Side-chain swaps in a minibinder against a bacterial methyltransferase

The target was an S-adenosyl-L-methionine-dependent methyltransferase from Pseudomonadota.

Target sequence: MDTKTINKSKSKTNTKTTVADTAFWVASYRAQETLRPDALFHDPYSALLLNERTEQMARSMKPFAKYGYWSVTIRTPIIDDFILRYLQQSCNTVINLGAGLDTRPYRLDLPPETRWIEVDFPDVVAFKSEKLRNETPHCQLERVGLDLSNTDARKNLFAELNNTYGPAILLTEGVTPYLTETDVIQLAQDLYRQPNFNYWINEYYSKDLYPRYQSPKFQSALGDAVFRFFPTDWFGLFEDNGWIKHDIHFLADFAAKHQRSFPLPWWVNLLKRLFGEDKITGKMREYSAYIVFEKKQDYKK

Starting binder sequence: MIKMTEEEKEMLEFILHIVLSDYGGNAKDLRKLVFDVMNDNYEKLVKFHNSPDTTDDDLAKLFKKLMEEKKKQ

The two are predicted to dock like this:
């Protein structure tokens, strides 16, 4: 039972949000979505991961919670679809880097021989393993406790995974925003070096959002868990490091298709009426997406 | 009294910057005008928007009227 350890790692004062706290927020949103009659996915496992602290945070209902809930609930089926399609075609292994409290190994209809590796801090791995001890994954699941910022340790892990398992699709969900550009470049290079790491699912957000994410209010609300990744040319950065855009799905497109478009303030419709709908709608459509990057053949690095 | 929260003000300014960036030389003045009219009249606009028989066209007409009144000040 690691509840005492998790509470201790989150600081006794609990005055700032940490990266670990964001994992509980994300899990709470998946649990909340599952309760809807029109749920976009069914995740009965996330509720098992919630504790008294997480319930307290969910009840506070901050203004950022609307955007967080929408983002999590829309991206979840997008990523599910990417994973399932690539496992059917060209990969037999999923490597989830910074897995947090994700429950996909238990809820997705996976090919039973699927190899699923989750990597996160040792205390997150221990907590998750204890809470889900009575649940059976739909795959061959392994959890690795490792601090991914430890560059030497992660290179050794990646080499071991590459040599042990077959063709892989990588996932970083809610990870790269918290890394510096230098750290993302180094991670991309480390992943590229592994011959079996063929695809990489990652988030994307438009430069138009950078001022909002860099605002003092947004940063103070997140505490130590602030966004740090603001490349001038998002796709160029990944391509320069061996990863080309192979597939993309904008959150707004998925949401519109499922009648789950983000509930914008009433005055957005007023602005559309005053200044033209196409301009506003076009920019908002492309604000966020999930991308499947493909390893570029014959890249140096 | 119904007022814009600081978060709502931040979002309005952000969206105005995007929407009105292509309007040429007076874009900064237009963004400030729209922001000030929205902020100064927020409760009135919310109540008008929430009225059962009010259309988006009716709201736009009201807003344009408030913009013209603000210009005359």
């Amino acid at each position: 039972m690691d509840t005492k350890t998790i509470n201790k790692s989150k600081s006794k004062t609990n005055t700032k949000t940490t990266v670990a706290d964001t994992a509980f927020w994300v899990a709470s949103y998946r649990a909340q979505e599952t309760l809807r009659p029109d749920a976009l996915f069914h995740d009965p496992y996330s509720a098992l991961l919630l504790n008294e602290r997480t319930e307290q945070m969910a009840r506070s209902m901050k203004p950022f919670a609307k955007y967080g809930y929408w983002s999590v609930t829309i991206r979840t089926p997008i990523i599910d679809d990417f994973i399932l399609r690539y496992l059917q075609q060209s990969c037999n292994t999923v490597i989830n880097l910074g897995a947090g409290l994700d429950t996909r190994p238990y809820r997705l209809d996976l090919p039973p021989e699927t190899r699923w590796i989750e990597v996160d801090f040792p205390d997150v791995v221990a907590f998750k393993s204890e809470k889900l001890r009575n649940e059976t994954p739909h795959c061959q699941l392994e959890r690795v406790g490792l601090d991914l910022s430890n560059t030497d340790a992660r290179k050794n892990l990646f080499a071991e995974l590459n040599n042990t398992y077959g063709p892989a699709i990588l996932l970083t969900e809610g990870v790269t925003p918290y890394l510096t550009e230098t750290d993302v470049i180094q991670l991309a290079q480390d992943l590229y070096r592994q011959p079996n790491f063929n695809y990489w699912i990652n988030e994307y957000y438009s430069k138009d959002l950078y001022p909002r994410y860099q605002s003092p209010k947004f940063q103070s609300a997140l505490g130590d868990a602030v966004f740090r990744f603001f490349p001038t040319d998002w796709f160029g950065l990944f391509e320069d490091n061996g990863w080309i855009k192979h597939d993309i799905h904008f959150l707004a497109d998925f949401a519109a298709k499922h009648q789950r478009s983000f509930p914008l303030p009433w005055w957005v419709n007023l602005l559309k009426r005053l200044f033209g709908e196409d301009k506003i709608t076009g920019k908002m459509r492309e604000y966020s997406a999930y991308i499947v990057f493909e390893k570029k053949q014959d890249y140096k690095k | 009294m119904i007022k814009m929260t600081e978060e709502e003000k931040e979002m309005l300014e952000f969206i105005l910057h995007i929407v009105l960036s292509d309007y040429g030389g007076n874009a900064k003045d237009l963004r400030k005008l729209v922001f000030d009219v929205m902020n100064d009249n927020y409760e009135k606009l919310v109540k008008f928007h929430n009225s059962p028989d009010t259309t988006d066209d009716d709201l736009a007409k009201l807003f344009k009227k408030l913009m013209e009144e603000k210009k005359k000040q």

Nothing was measured in the laboratory, so every structure and every effect described here is a computed prediction.

Trial 1. The triple swap V19A/K44E/V46Y was predicted to boost binding, and this design became the parent. In the binder's first helix, V19 had rested against target F275 and I280, whereas the smaller alanine only grazed target K279 and I280. In the second helix, position 44 made no lasting contact as either lysine or glutamate, while Y46 took over the valine's contact with target W266, offering an aromatic ring to the tryptophan. Binder E8 also gained a hydrogen bond to target W267. Because the swaps came together, none could be given the credit.

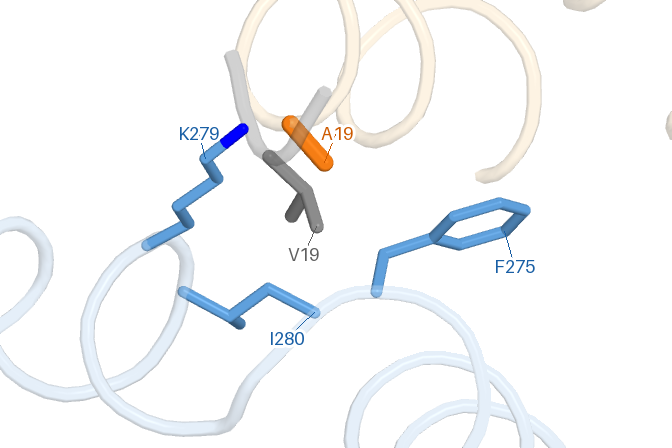
V19A beside target F275, K279 and I280, with the old side chain in gray, the new one in orange and the target's residues in blue. The close-ups each come from a single predicted structure, whose polar contacts are dashed; some don't hold up in repeat predictions, and the text doesn't count them.

Trial 2. K64L, in the binder's third helix, left predicted binding about the same, and the parent was kept. Lysine and leucine both lay against target L274, although binder E10 lost its contact with target K217 in the variant. A lysine has a long hydrocarbon stem beneath its charge, and that stem may already have supplied the nonpolar surface a leucine could offer.

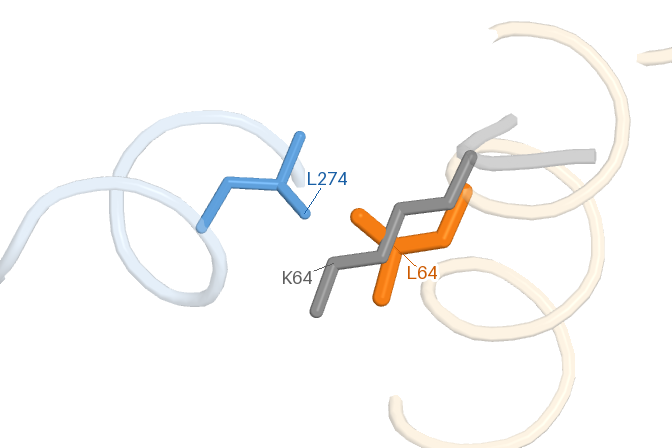
K64L shown with target L274.

Trial 3. L12V was predicted to diminish binding and was dropped. Valine still touched target W267 from the first helix, as leucine had, but the hydrogen bond from binder E8 to that tryptophan disappeared. New contacts from binder A19 to target F275, and from binder S21 to target K283, evidently did not compensate. Valine is shorter than leucine and less favorable in a helix, so it may have altered how this helix sat against the tryptophan.

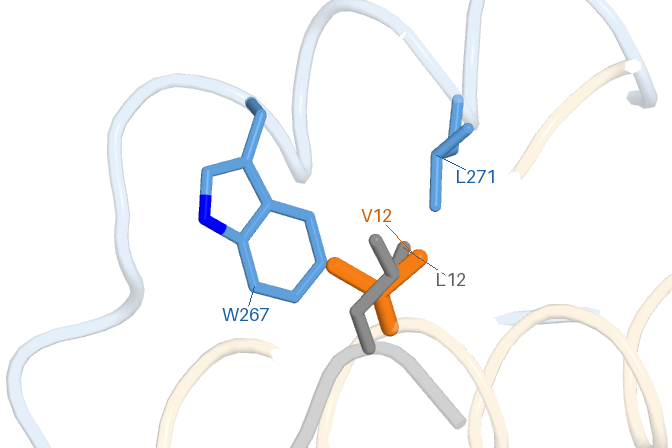
L12V shown with target W267 and L271.

Trial 4. With Y46R, predicted binding hardly moved, and the tyrosine stayed. Arginine lay against target W266 just as tyrosine had. Both side chains end in a flat group that can cover an indole ring, which may explain why they were interchangeable at this second-helix position despite their difference in charge.

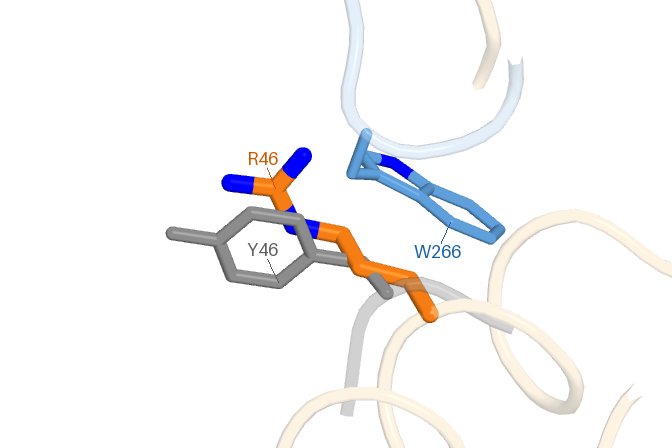
Y46R shown with target W266.

Trial 5. The swap E7Q made no appreciable difference to predicted binding and was not carried forward. Near the start of the first helix, glutamate had touched target P63, and glutamine formed a hydrogen bond to the backbone of that residue. An amide can donate a hydrogen bond where a charged carboxylate cannot, but such a bond may be worth little when water can serve as an alternative partner.

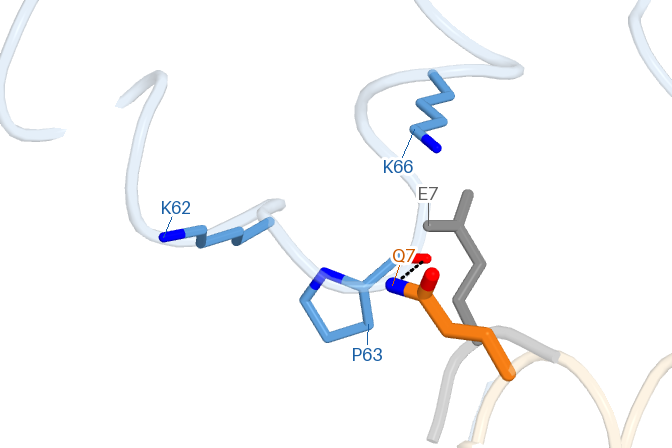
E7Q shown with target K62, P63 and K66.

Trial 6. Binding was predicted to diminish with L16K, so the parent remained. The leucine had reached from the first helix to target L271, while the lysine found no consistent partner on the target. The likely cost was the exchange of a nonpolar contact for a charged group poorly suited to a hydrophobic surface. Lysine had served as well as leucine at binder position 64, which showed how much the same pair of residues can depend on its setting.

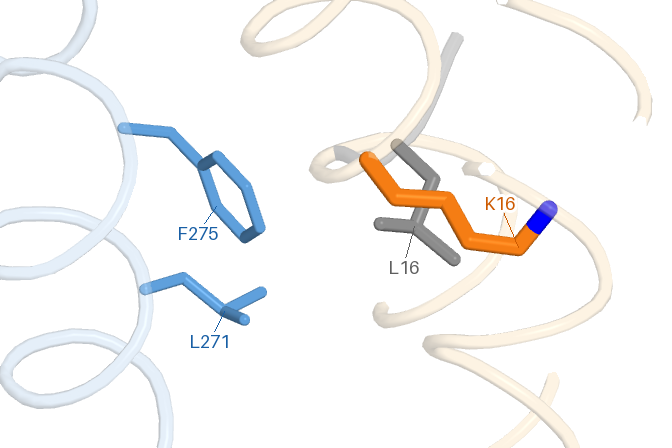
L16K shown with target L271 and F275.

Trial 7. L20F was predicted to boost binding, and the variant became the new parent. At the end of the first helix, leucine had contacted target F275, and phenylalanine kept that contact while extending to target K279. The larger, flat side chain plausibly suited both the target's aromatic ring and the hydrocarbon stem of its lysine. Farther away, binder M11 gained a contact with target Y67, and binder D56 formed a salt bridge with target R273. As the only swap made, L20F could be credited with the gain, though part of its effect may have been indirect.

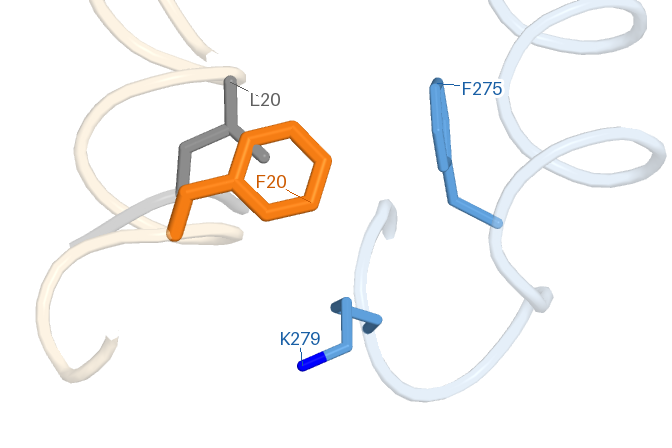
L20F shown with target F275 and K279.

Trial 8. Together, E7I/M11V/F14D were predicted to diminish binding, and they were discarded. All three lay in the first helix. Binder E7 had been hydrogen-bonded to target Y67 in this parent, whereas isoleucine touched target P63. Binder M11 had spanned target Y67, P265 and W267, but the shorter valine reached only W267. Replacing F14 with aspartate gave up contacts with target L209 and Y287 for a salt bridge to target R212. That ion pair and a new contact from binder I18 to target Y287 may have been too little to offset the lost nonpolar packing, although the blame could not be divided among the swaps.

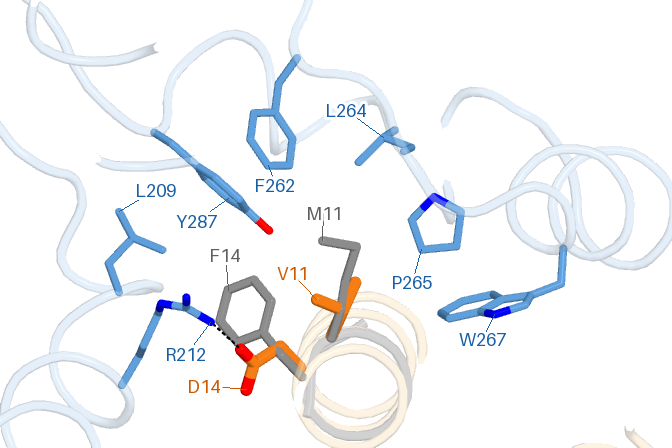
M11V and F14D shown with target L209, R212, F262, L264, P265, W267 and Y287.

Trial 9. The pair F20M/D57E was predicted to diminish binding, leaving the parent in place. Methionine at position 20 still met target F275 but no longer reached K279. In the third helix, glutamate preserved the salt bridge that D57 had made with target R273. Contacts also shifted along the binder's first helix: I15 and L16 picked up target L271, and I18 picked up Y287, while M11, I15 and A19 lost target Y67, M284 and K279, respectively. In light of trial 7, removal of the ring was the likelier cause, but a cost from the longer acidic side chain could not be excluded.

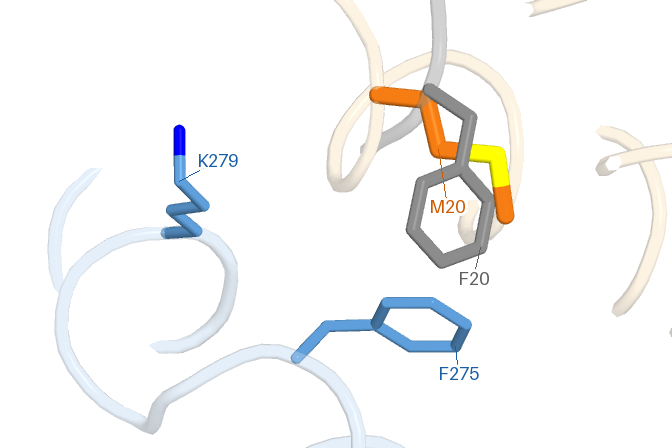
F20M shown with target F275 and K279.

Trial 10. F14L/L45Y/A60Q was predicted to diminish binding sharply and was set aside. These swaps altered every helix of the binder. In the parent, F14 had contacted target L209 and Y287, L45 had met target W266, and A60 had sat against target R273 and L274. The variant could not be placed reliably on the target, so there were no new contacts to interpret. Bulkier residues at positions 45 and 60 may have crowded the interface, and the loss of the ring at 14 may have added to the damage, but these remained conjectures.

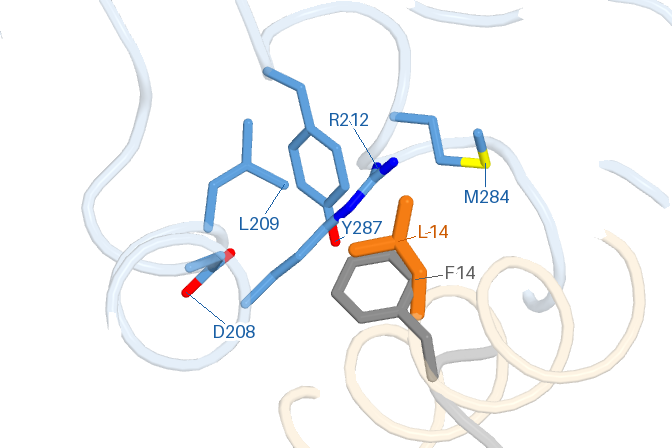
F14L shown with target D208, L209, R212, M284 and Y287.

Trial 11. Predicted binding was essentially unchanged by I18E, which was not adopted. The isoleucine in the first helix had touched target D208. Glutamate kept that contact and added a salt bridge to target K283 and a hydrogen bond to target Y287, but it also placed its negative charge close to that of D208. Repulsion, together with the cost of stripping water from a carboxylate, may have cancelled the benefit of the new bonds.

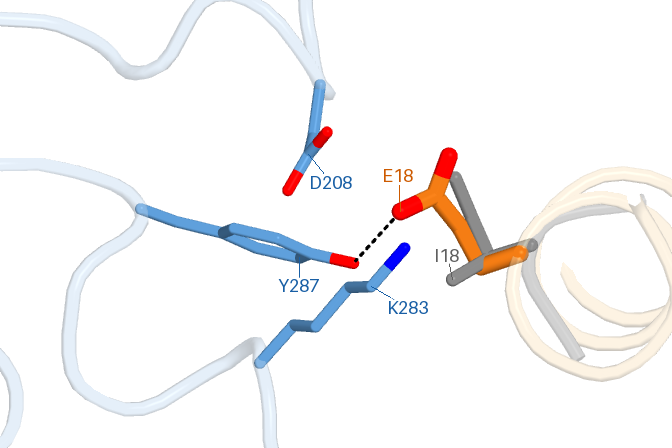
I18E shown with target D208, K283 and Y287.

Trial 12. For E7Q/F14M/F20I, the prediction was diminished binding, and the parent was retained. Glutamine at position 7 exchanged the hydrogen bond to target Y67 for one to the backbone of target K62, and it also touched P63. Methionine at 14 kept target L209 and Y287 and added R212, while isoleucine at 20 held target F275 but lost K279. Neighboring binder residues gained some contacts and lost others, including that between binder A19 and target K279. Since E7Q alone had been neutral in an earlier parent, suspicion fell on the removal of the aromatic rings, though neither swap was tested separately.

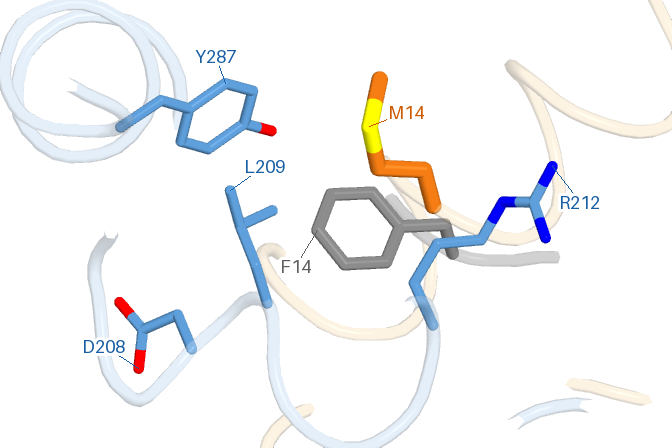
F14M shown with target D208, L209, R212 and Y287.

Trial 13. The combination F14H/H49F/M67F was predicted to bind about as well as the parent and did not replace it. Histidine at 14 lost target L209 but lay against target Y287 and formed a hydrogen bond to it. In the second helix, F49 kept the histidine's contact with target W266 and added L270. In the third, F67 failed to maintain the methionine's contact with target F275. Binder M4 and E8 gained contacts with target W267, and the backbone of binder A19 bonded to target K279. Meanwhile, binder D56 and D57 lost contacts with target R273, and binder L59 lost W266. Gains and losses may have balanced, so the individual swaps were not necessarily neutral.

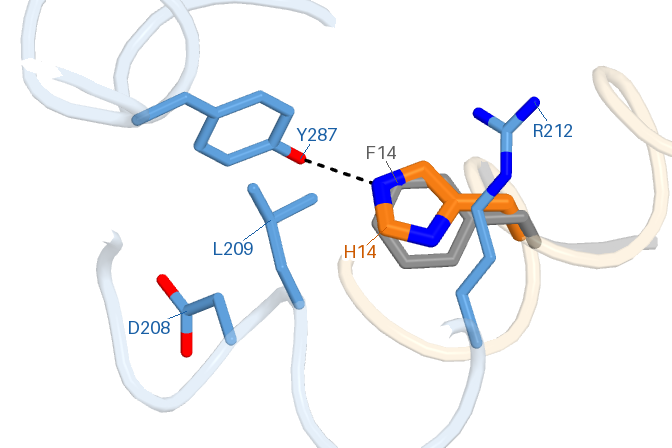
F14H shown with target D208, L209, R212 and Y287.

Trial 14. M11L/H17K was predicted to boost binding, and both first-helix swaps were carried forward. Leucine at 11 retained target P265 and W267 while giving up target Y67, and binder E8 gained a close contact with W267. Position 17 did not engage the target consistently as histidine or as lysine. Leucine is less flexible than methionine and may have fitted the proline and tryptophan at a lower cost, whereas lysine may have favored the helix itself. The contacts alone did not explain the gain or show which swap produced it.

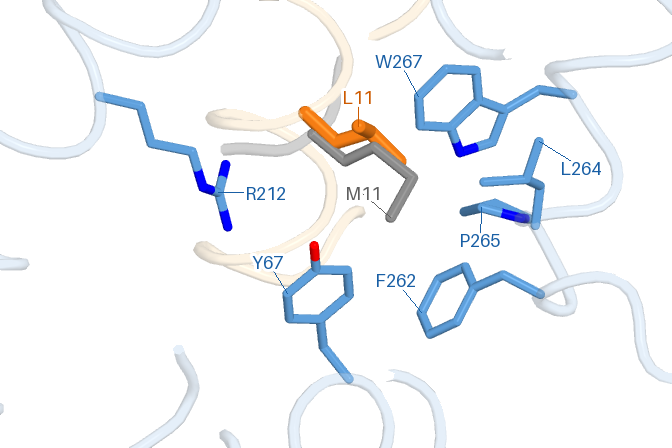
M11L shown with target Y67, R212, F262, L264, P265 and W267.

The design from trial 14 was the best overall. It carried M11L/H17K/V19A/L20F/K44E/V46Y, had a confidently modelled interface, and was predicted to bind far better than the starting design.

Final binder sequence: MIKMTEEEKELLEFILKIAFSDYGGNAKDLRKLVFDVMNDNYEELYKFHNSPDTTDDDLAKLFKKLMEEKKKQ

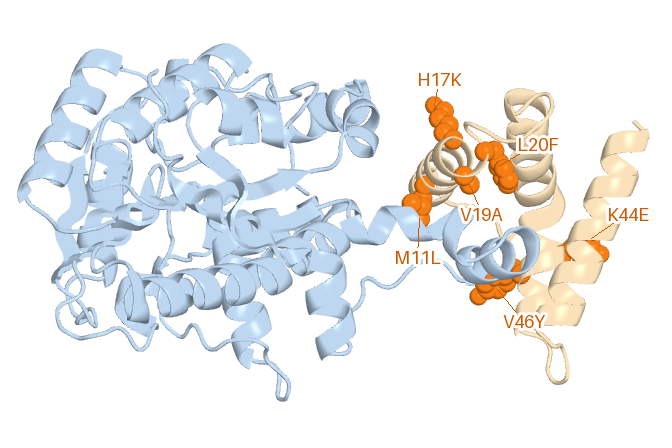
The whole final complex, with the target in pale blue, the binder in pale orange and the side chains that differ from the start as orange spheres.

The predictions favored a binder that covered the target's hydrophobic stretch from P265 to M284. Target W267 was met by binder L11, L12, I15, M38 and Y42, with a hydrogen bond from E8, and target W266 by binder Y42, Y46, H49 and L59. Binder F63 lay against target L270 and L274. The clearest single preferences were for phenylalanine at binder position 20, against target F275 and K279, and for leucine over valine at 12 and over lysine at 16. A ring at position 14, beside target Y287, also appeared desirable, though it was only ever changed alongside other residues. Charged partners completed the interface, with binder E10 pairing with target K217, and binder D56 and D57 with target R273.

Binder positions 7, 18, 46 and 64 each tolerated a change in charge, but extra polar bonds at 7 and 18 brought no predicted benefit. The predictions argued against shortening L12 or putting lysine at 16. Less directly, they also argued against valine at 11, removing the rings at 14 and 20, and enlarging positions 45 and 60 together.